# Substitutions in a minibinder against a Streptomyces DUF6415 protein

A histidine sits in the middle of this site on the target, a DUF6415 family natural product biosynthesis protein from Streptomyces. Around it lie a nonpolar patch of leucines and alanine, a charged helical stretch and a loop. The binder was a 78-residue miniprotein. All structures and binding outcomes described here were computed, and none was measured.

Target: MTATRPGVDAMEVHALITEALGATGVLPPHARLAELDEQLREEINRLIPIVRDKSDHTELRSRDWYALQQAADHAEDSLTYKLDEQPLAGALHVAELARRLCALQQAEGAKA

Starting binder: MERRVRRKASKIVARYLRLLRRLDPRLEGEMRLSRLPDGRYEAVAYIRDENGRVRYIISVLFDADGEPSRVIIEPAPQ

Co-folded model of the target and the binder:
């Protein structure tokens, strides 16, 4: 079952991250890595503008402001890389996207 | 062209070394850039553990325009 854009709930995102973080140990088939890549990018793209907007309401050049910018910058950088067909490279890429998503979630949630 | 290729190769190798270090933080590697007989560039990095044993080999092949065309990461044989 493929989650659609705003319909992905916290449980589904958590499961996505968990599977992706384990990809280097499991080495899923490329088709599964491609599904993970697509789903991770969708959620990352959703969170980047939210984190950027939060930084616009944070004191410029404060510690918090830099942390928000860094989370978004790192995520955008990781999105510039494509999924490689070589199994280990693909798994490393997908695990990295998952870590960027975690950082974005922390940045968004830290507003609490 | 060689300077531009070296810069791109270094970025790619550094990215994958950083990602591999998530699995083993003590991995180290150095990249070597070579020019193939047909004029294209190839970057190879031997990624070693703290005992000097090669654990991975990262290869980046560039096309005639100096753009990366293929990236390979091979676990070293046991």
């Amino acid at each position: 079952m493929t989650a659609t854009r705003p319909g992905v709930d916290a449980m589904e995102v958590h499961a996505l991250i968990t599977e992706a973080l384990g990809a280097t140990g499991v080495l899923p088939p490329h088709a599964r890595l491609a599904e993970l890549d697509e789903q991770l990018r969708e959620e990352i793209n959703r969170l980047i503008p939210i984190v950027r907007d939060k930084s616009d309401h944070t004191e410029l050049r404060s510690r918090d402001w830099y942390a928000l910018q860094q989370a978004a910058d790192h995520a955008e950088d990781s999105l510039t890389y494509k999924l490689d067909e070589q199994p280990l490279a693909g798994a490393l890429h997908v695990a990295e996207l998952a870590r960027r998503l975690c950082a974005l979630q922390q940045a968004e949630g830290a507003k609490a | 062209m060689e300077r531009r290729v070296r810069r791109k190769a270094s970025k790619i190798v550094a990215r994958y070394l950083r990602l591999l270090r998530r699995l083993d933080p003590r991995l180290e590697g150095e990249m070597r850039l070579s020019r193939l007989p047909d004029g294209r560039y190839e970057a190879v990095a031997y990624i070693r553990d703290e005992n000097g044993r090669v654990r991975y080999i990262i290869s980046v092949l560039f096309d005639a325009d100096g753009e990366p065309s293929r990236v390979i990461i091979e676990p070293a044989p046991q």

At the start, the binder's first helix reached from target Y81 and D84, across L92 and the histidine, H93, to E96 and R99. Two binder strands met target Q86, L88 and A89. Each design was made from, and compared with, the best one so far, called the template.

## Y16L

Binder Y16, in the first helix, hydrogen-bonded to target D84 and rested against A89. With leucine there, the design was predicted to bind much more weakly. It could not be placed reliably on the target, so I can only infer that leucine lacked the reach or polar tip needed.

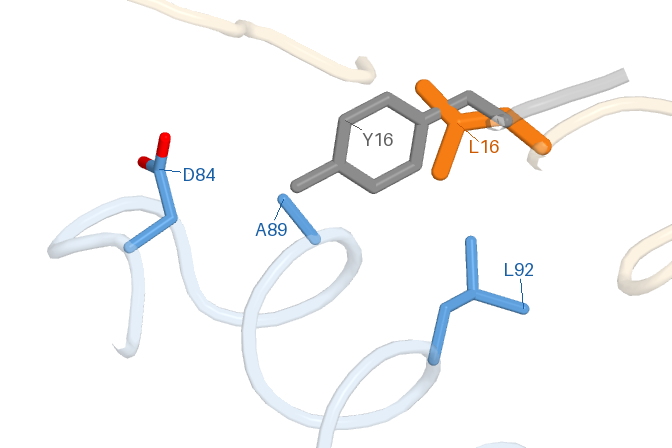
Y16L, with the old side chain in gray, the new one in orange, and target D84, A89 and L92 in blue. Each close-up shows one of several predicted models, with close polar atoms joined by dashes; some don't hold up in repeat predictions, and the text doesn't count them.

## P68K

Binder P68 lay in a loop and had no lasting contact with the target. Lysine was predicted to be highly advantageous, and this design became the template. K68 made no stable contact either, although binder K11 now leaned on target Y81. The contacts do not really explain the gain; perhaps removing proline let the adjoining fourth strand settle differently.

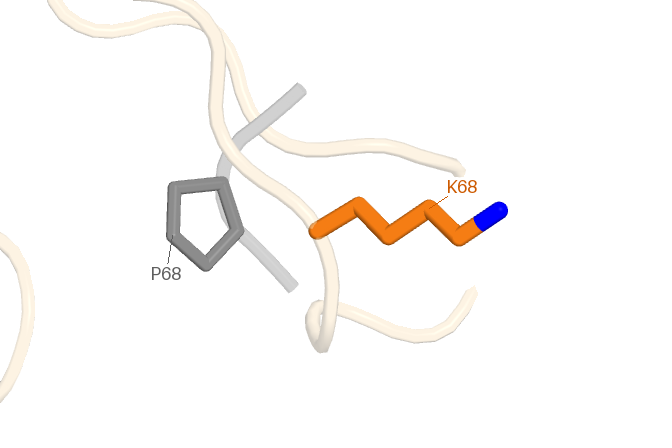
P68K, with the old binder laid onto the new pose and no target residue near enough to draw.

## R15Y + I73V

Binder R15, in the helix, lay against target Y81 and hydrogen-bonded to H93. Binder I73, on the fourth strand, made a backbone hydrogen bond to target Q86 and touched L88 and A89. The pair was expected to help and was carried forward.

Y15 kept both of arginine's contacts and added target E96, while V73 kept isoleucine's and added L92. Along the strand, binder V71 gained a backbone hydrogen bond to target D84, I72 met Q86, and P75 met L88. The strand seems to have seated more closely, but neither substitution can take the credit alone.

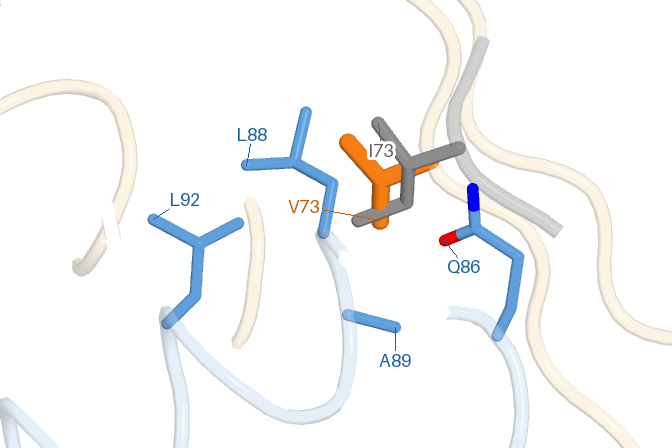
I73V beside target Q86, L88, A89 and L92.

## L20M + R22E

In the binder helix, L20 touched target L92, and R22 lay against the similarly charged target R99. Predicted binding became much weaker. M20 and E22 kept the same partners, but the fourth strand lost three contacts: V71 to target D84, I72 to Q86 and V73 to L92. Glutamate beside arginine looks attractive on paper, yet one or both substitutions apparently unsettled the strand.

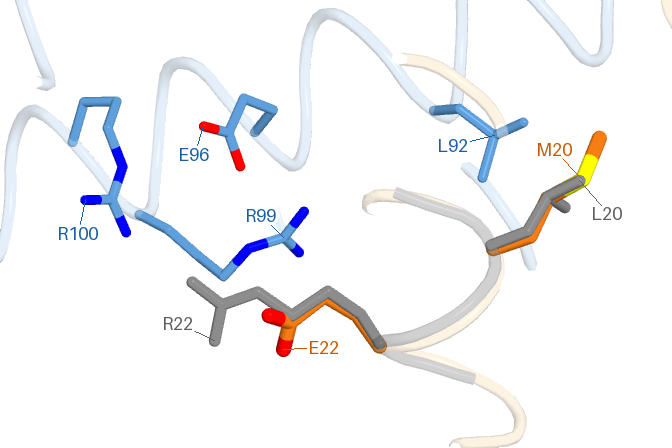
L20M + R22E near target L92, E96, R99 and R100.

## R22Y

This design changed only binder R22, still next to the positive charge of target R99. It was predicted to bind more tightly and became the template. Y22 lay against R99 as well, so the likely benefit was keeping that packing without the repulsion.

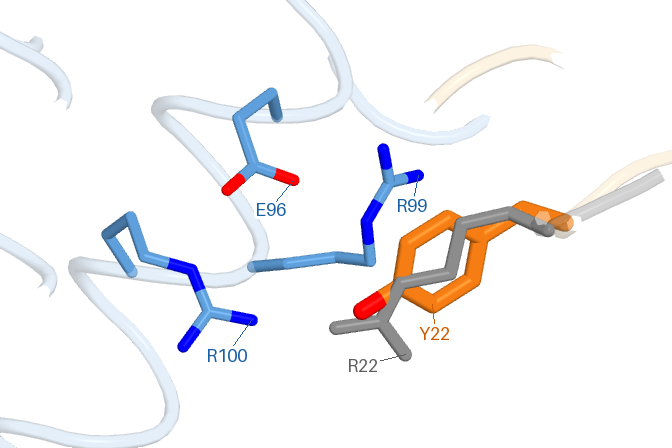
R22Y with target E96, R99 and R100.

## L19I + L20Q

Both binder leucines faced target L92 from the helix, and L19 also touched E96. Replacing them was expected to hurt, so the template stood. I19 and Q20 kept those partners, and binder Y15 and R18 gained contacts around target D77 and S78. However, binder K11 left target Y81, and Y56 left L88. A branched isoleucine in the helix, or a polar amide against leucine, may have shifted the fit.

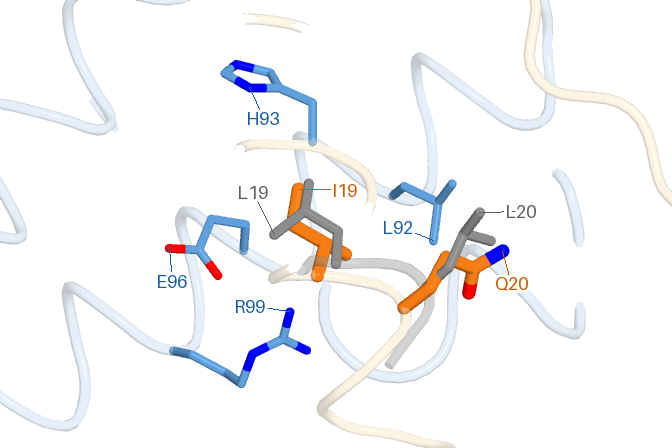
L19I + L20Q facing target L92, H93, E96 and R99.

## Y15W + R18K

Binder Y15 touched target Y81 and E96 and hydrogen-bonded to H93, while binder R18, a turn along, formed a salt bridge with E96. Together the substitutions were predicted to be very damaging. W15 kept the packing and reached target S78 but lost the H93 bond, and K18 only grazed E96. Binder K11 also left Y81. A regained hydrogen bond from binder Y16 to target D84 apparently could not make up for these losses.

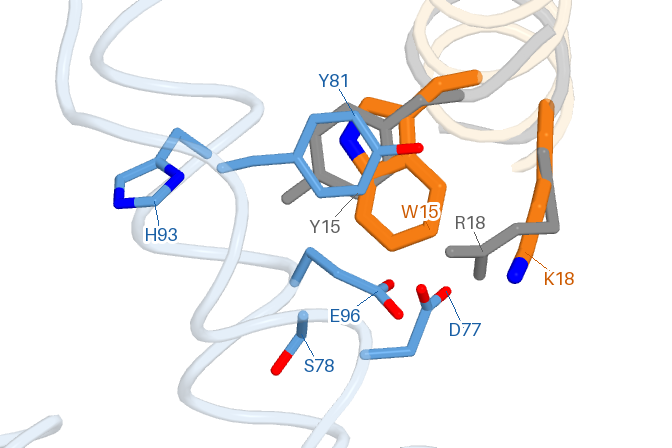
Y15W + R18K among target D77, S78, Y81, H93 and E96.

## Y22F + V73A

Binder Y22 rested on target R99, and the V73 side chain sat among target L88, A89 and L92. This design was predicted to bind more weakly. F22 still met R99, and A73 kept the backbone bond to Q86, but of the nonpolar patch it reached only A89. Binder Y16 lost target L92, and S69 lost a backbone bond to target K82. Alanine probably underfilled the patch, though its effect was not isolated.

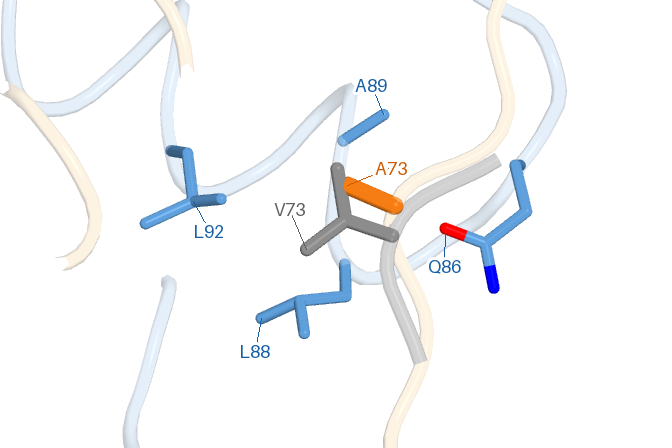
V73A with target Q86, L88, A89 and L92.

## R18K + V73Y

In the template, binder R18 paired with target E96, and V73 held both Q86 and the nonpolar patch. The double substitution was expected to hurt badly. K18 preserved the salt bridge this time, but Y73 found no stable contact. The backbone bonds from binder S69 and V71 to the target loop disappeared, as did Y16's contact with L92. That pattern suggests the ring was too bulky for the strand to seat.

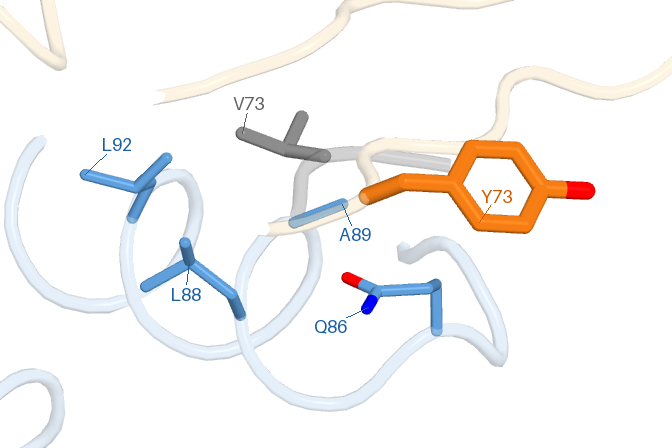
V73Y near target Q86, L88, A89 and L92.

## Y56R + V73E

Binder Y56, on the third strand, shared target L88 with V73, which also touched A89 and L92. With both positions charged, much weaker binding was predicted. R56 scarcely reached L88, and E73 touched only L88, without the Q86 backbone bond. Binder Y16 and S69 again lost target L92 and K82. A nonpolar surface presumably offered these charges little in return for the water they would shed.

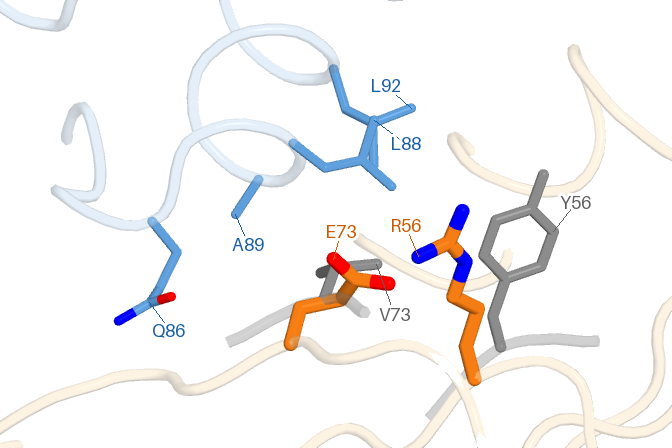
Y56R + V73E around target Q86, L88, A89 and L92.

## L23Q

Binder L23, farther along the helix, only brushed target T24 and L92. Glutamine was predicted to be tolerated, with no clear gain, and the template was kept. Q23 had no persistent partner; binder Y22 gained a hydrogen bond to target R100, while K11 left Y81. The leucine had probably contributed little.

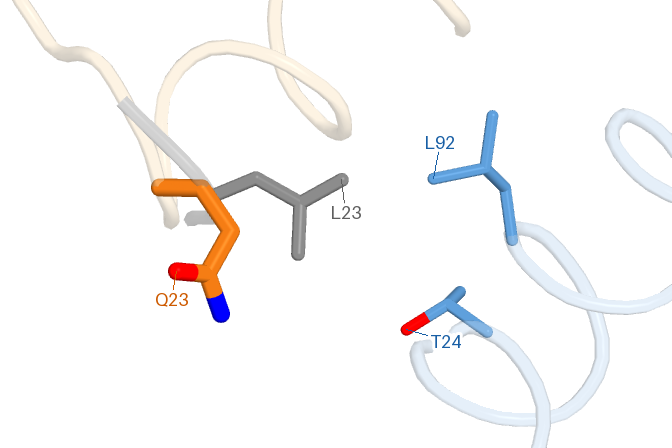
L23Q with target T24 and L92.

## R18Y

Here tyrosine replaced binder R18, the salt-bridge partner of target E96. Predicted binding was about the same, and R18 stayed in the template. Y18 lay against E96 and hydrogen-bonded to both it and target H74, which plausibly compensated for the lost charge pair.

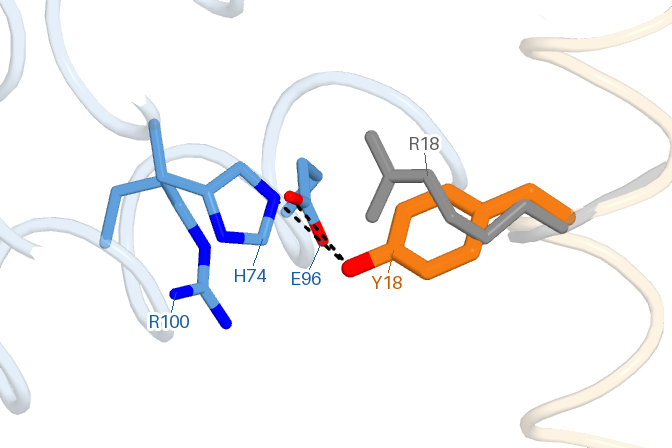
R18Y beside target H74, E96 and R100.

## L23Y

Binder L23, with its glancing contacts to target T24 and L92, was next changed to tyrosine. This was expected to neither help nor hurt, and it was not adopted. Y23 hydrogen-bonded to target T24 and R99 and rested on L92, while binder K11 lost Y81. New hydrogen bonds at the rim may merely have replaced bonds to water.

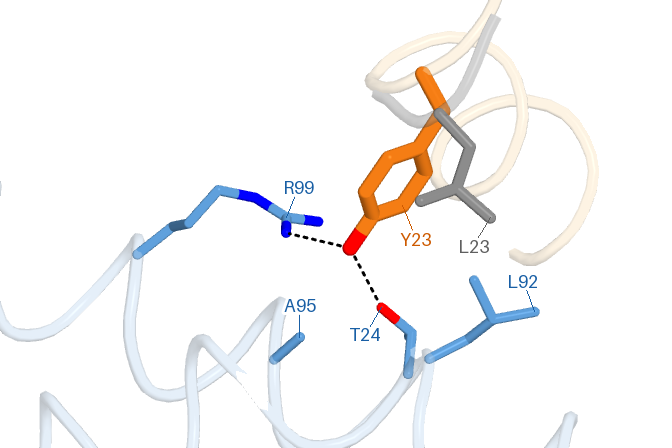
L23Y with target T24, L92, A95 and R99.

## Y22V

The ring of binder Y22 lay along target R99. Valine was predicted to be tolerated but no better, so tyrosine remained. V22 still touched R99, which suggests that the earlier gain here came more from removing arginine than from adding an aromatic ring.

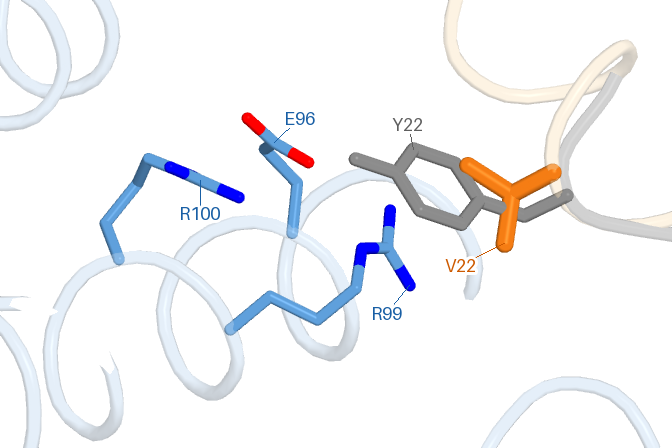
Y22V near target E96, R99 and R100.

## V73Y

Binder V73, bonded to target Q86 and nestled against L88, A89 and L92, now became tyrosine with no accompanying change. The design was predicted to bind far more weakly. Y73 again made no lasting contact, and binder K11, Y16 and S69 lost target Y81, L92 and K82, respectively. Binder R70 picked up target K82 and D84, probably reflecting a displaced strand. V73Y was therefore sufficient for a large predicted loss without R18K.

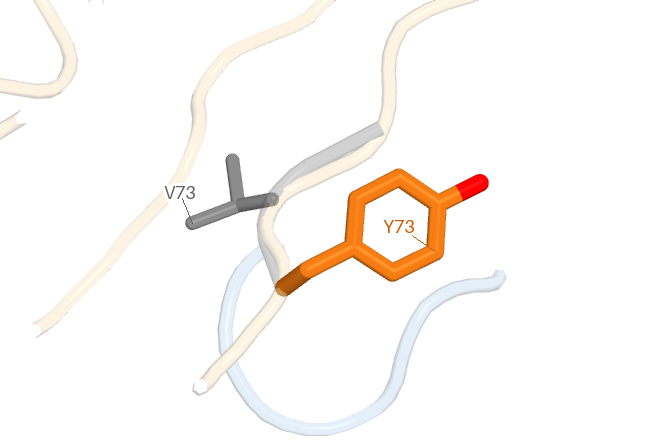
V73Y, with the old binder laid onto the new pose and no target residue near enough to draw.

## Y15F

Binder Y15 packed against target Y81 and E96 and hydrogen-bonded to H93; phenylalanine removed just its hydroxyl. That was predicted to be severely damaging. F15 kept the packing but had no bond to H93, and binder K11 and S69 lost target Y81 and K82. This is the cleanest evidence that the histidine bond mattered, and it agrees with the tryptophan design.

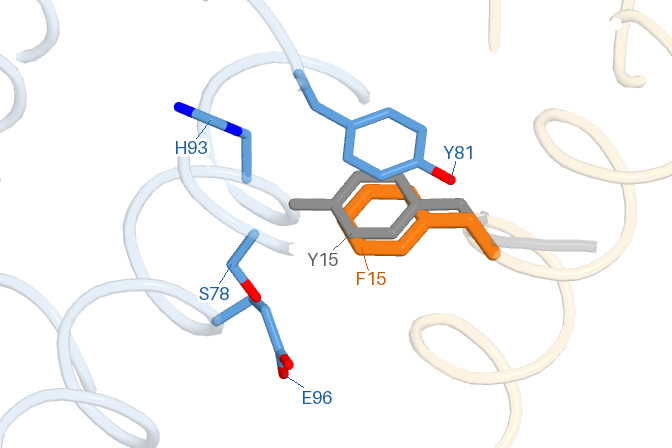
Y15F among target S78, Y81, H93 and E96.

## Y15S

Serine offered a hydroxyl without the ring that binder Y15 had laid against target Y81 and E96 while bonding to H93. It was expected to hurt greatly, and no reliable bound arrangement emerged. Serine was presumably too short to reach the histidine or replace the packing.

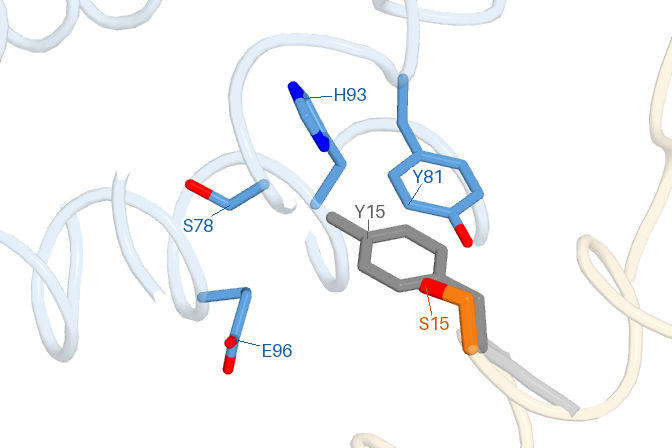
Y15S laid onto the earlier design's pose, with target S78, Y81, H93 and E96.

## R15Y + R22Y + P68K + I73V

The best design overall carried these four substitutions. It was predicted to bind much more tightly than the starting binder, and its interface was modelled with confidence.

Final binder: MERRVRRKASKIVAYYLRLLRYLDPRLEGEMRLSRLPDGRYEAVAYIRDENGRVRYIISVLFDADGEKSRVIVEPAPQ

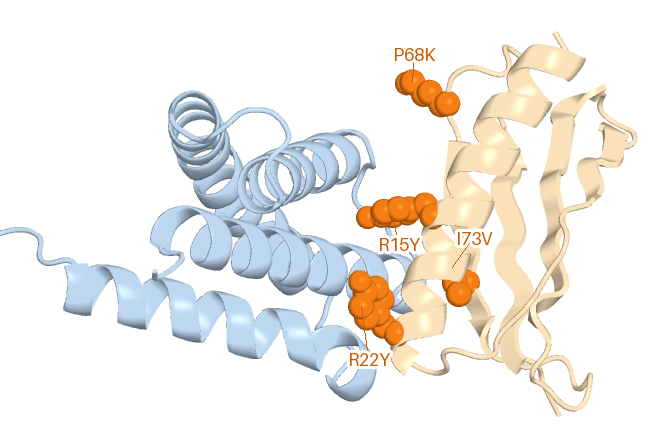
The final complex, with the target in pale blue, the binder in pale orange and the substituted side chains as orange spheres.

## What this target wants from a binder

The predictions favored a helix lying across target Y81, L92, H93 and E96, together with a strand whose backbone, at binder positions 69, 71 and 73, paired with target K82, D84 and Q86. Binder position 15 did best with tyrosine, which could both pack and hydrogen-bond to H93. Position 73 favored a compact branched hydrophobe, valine in the best design, against target L88, A89 and L92. Binder Y16, L19, L20 and Y56 completed that nonpolar contact, although only Y16 was tested alone.

The edges were more forgiving. Binder position 18 accepted arginine or tyrosine as a partner for target E96, position 22 favored a neutral side chain beside R99, and position 23 was indifferent to the changes tried. Away from the interface, lysine was strongly preferred to proline at 68, for reasons that remained unclear.

The predictions argued against losing the H93 hydrogen bond, replacing binder Y16 with leucine, leaving arginine beside target R99, or putting a bulky ring at position 73. Less directly, the paired substitutions warned against shrinking position 73 to alanine or bringing charged or polar side chains onto the nonpolar patch.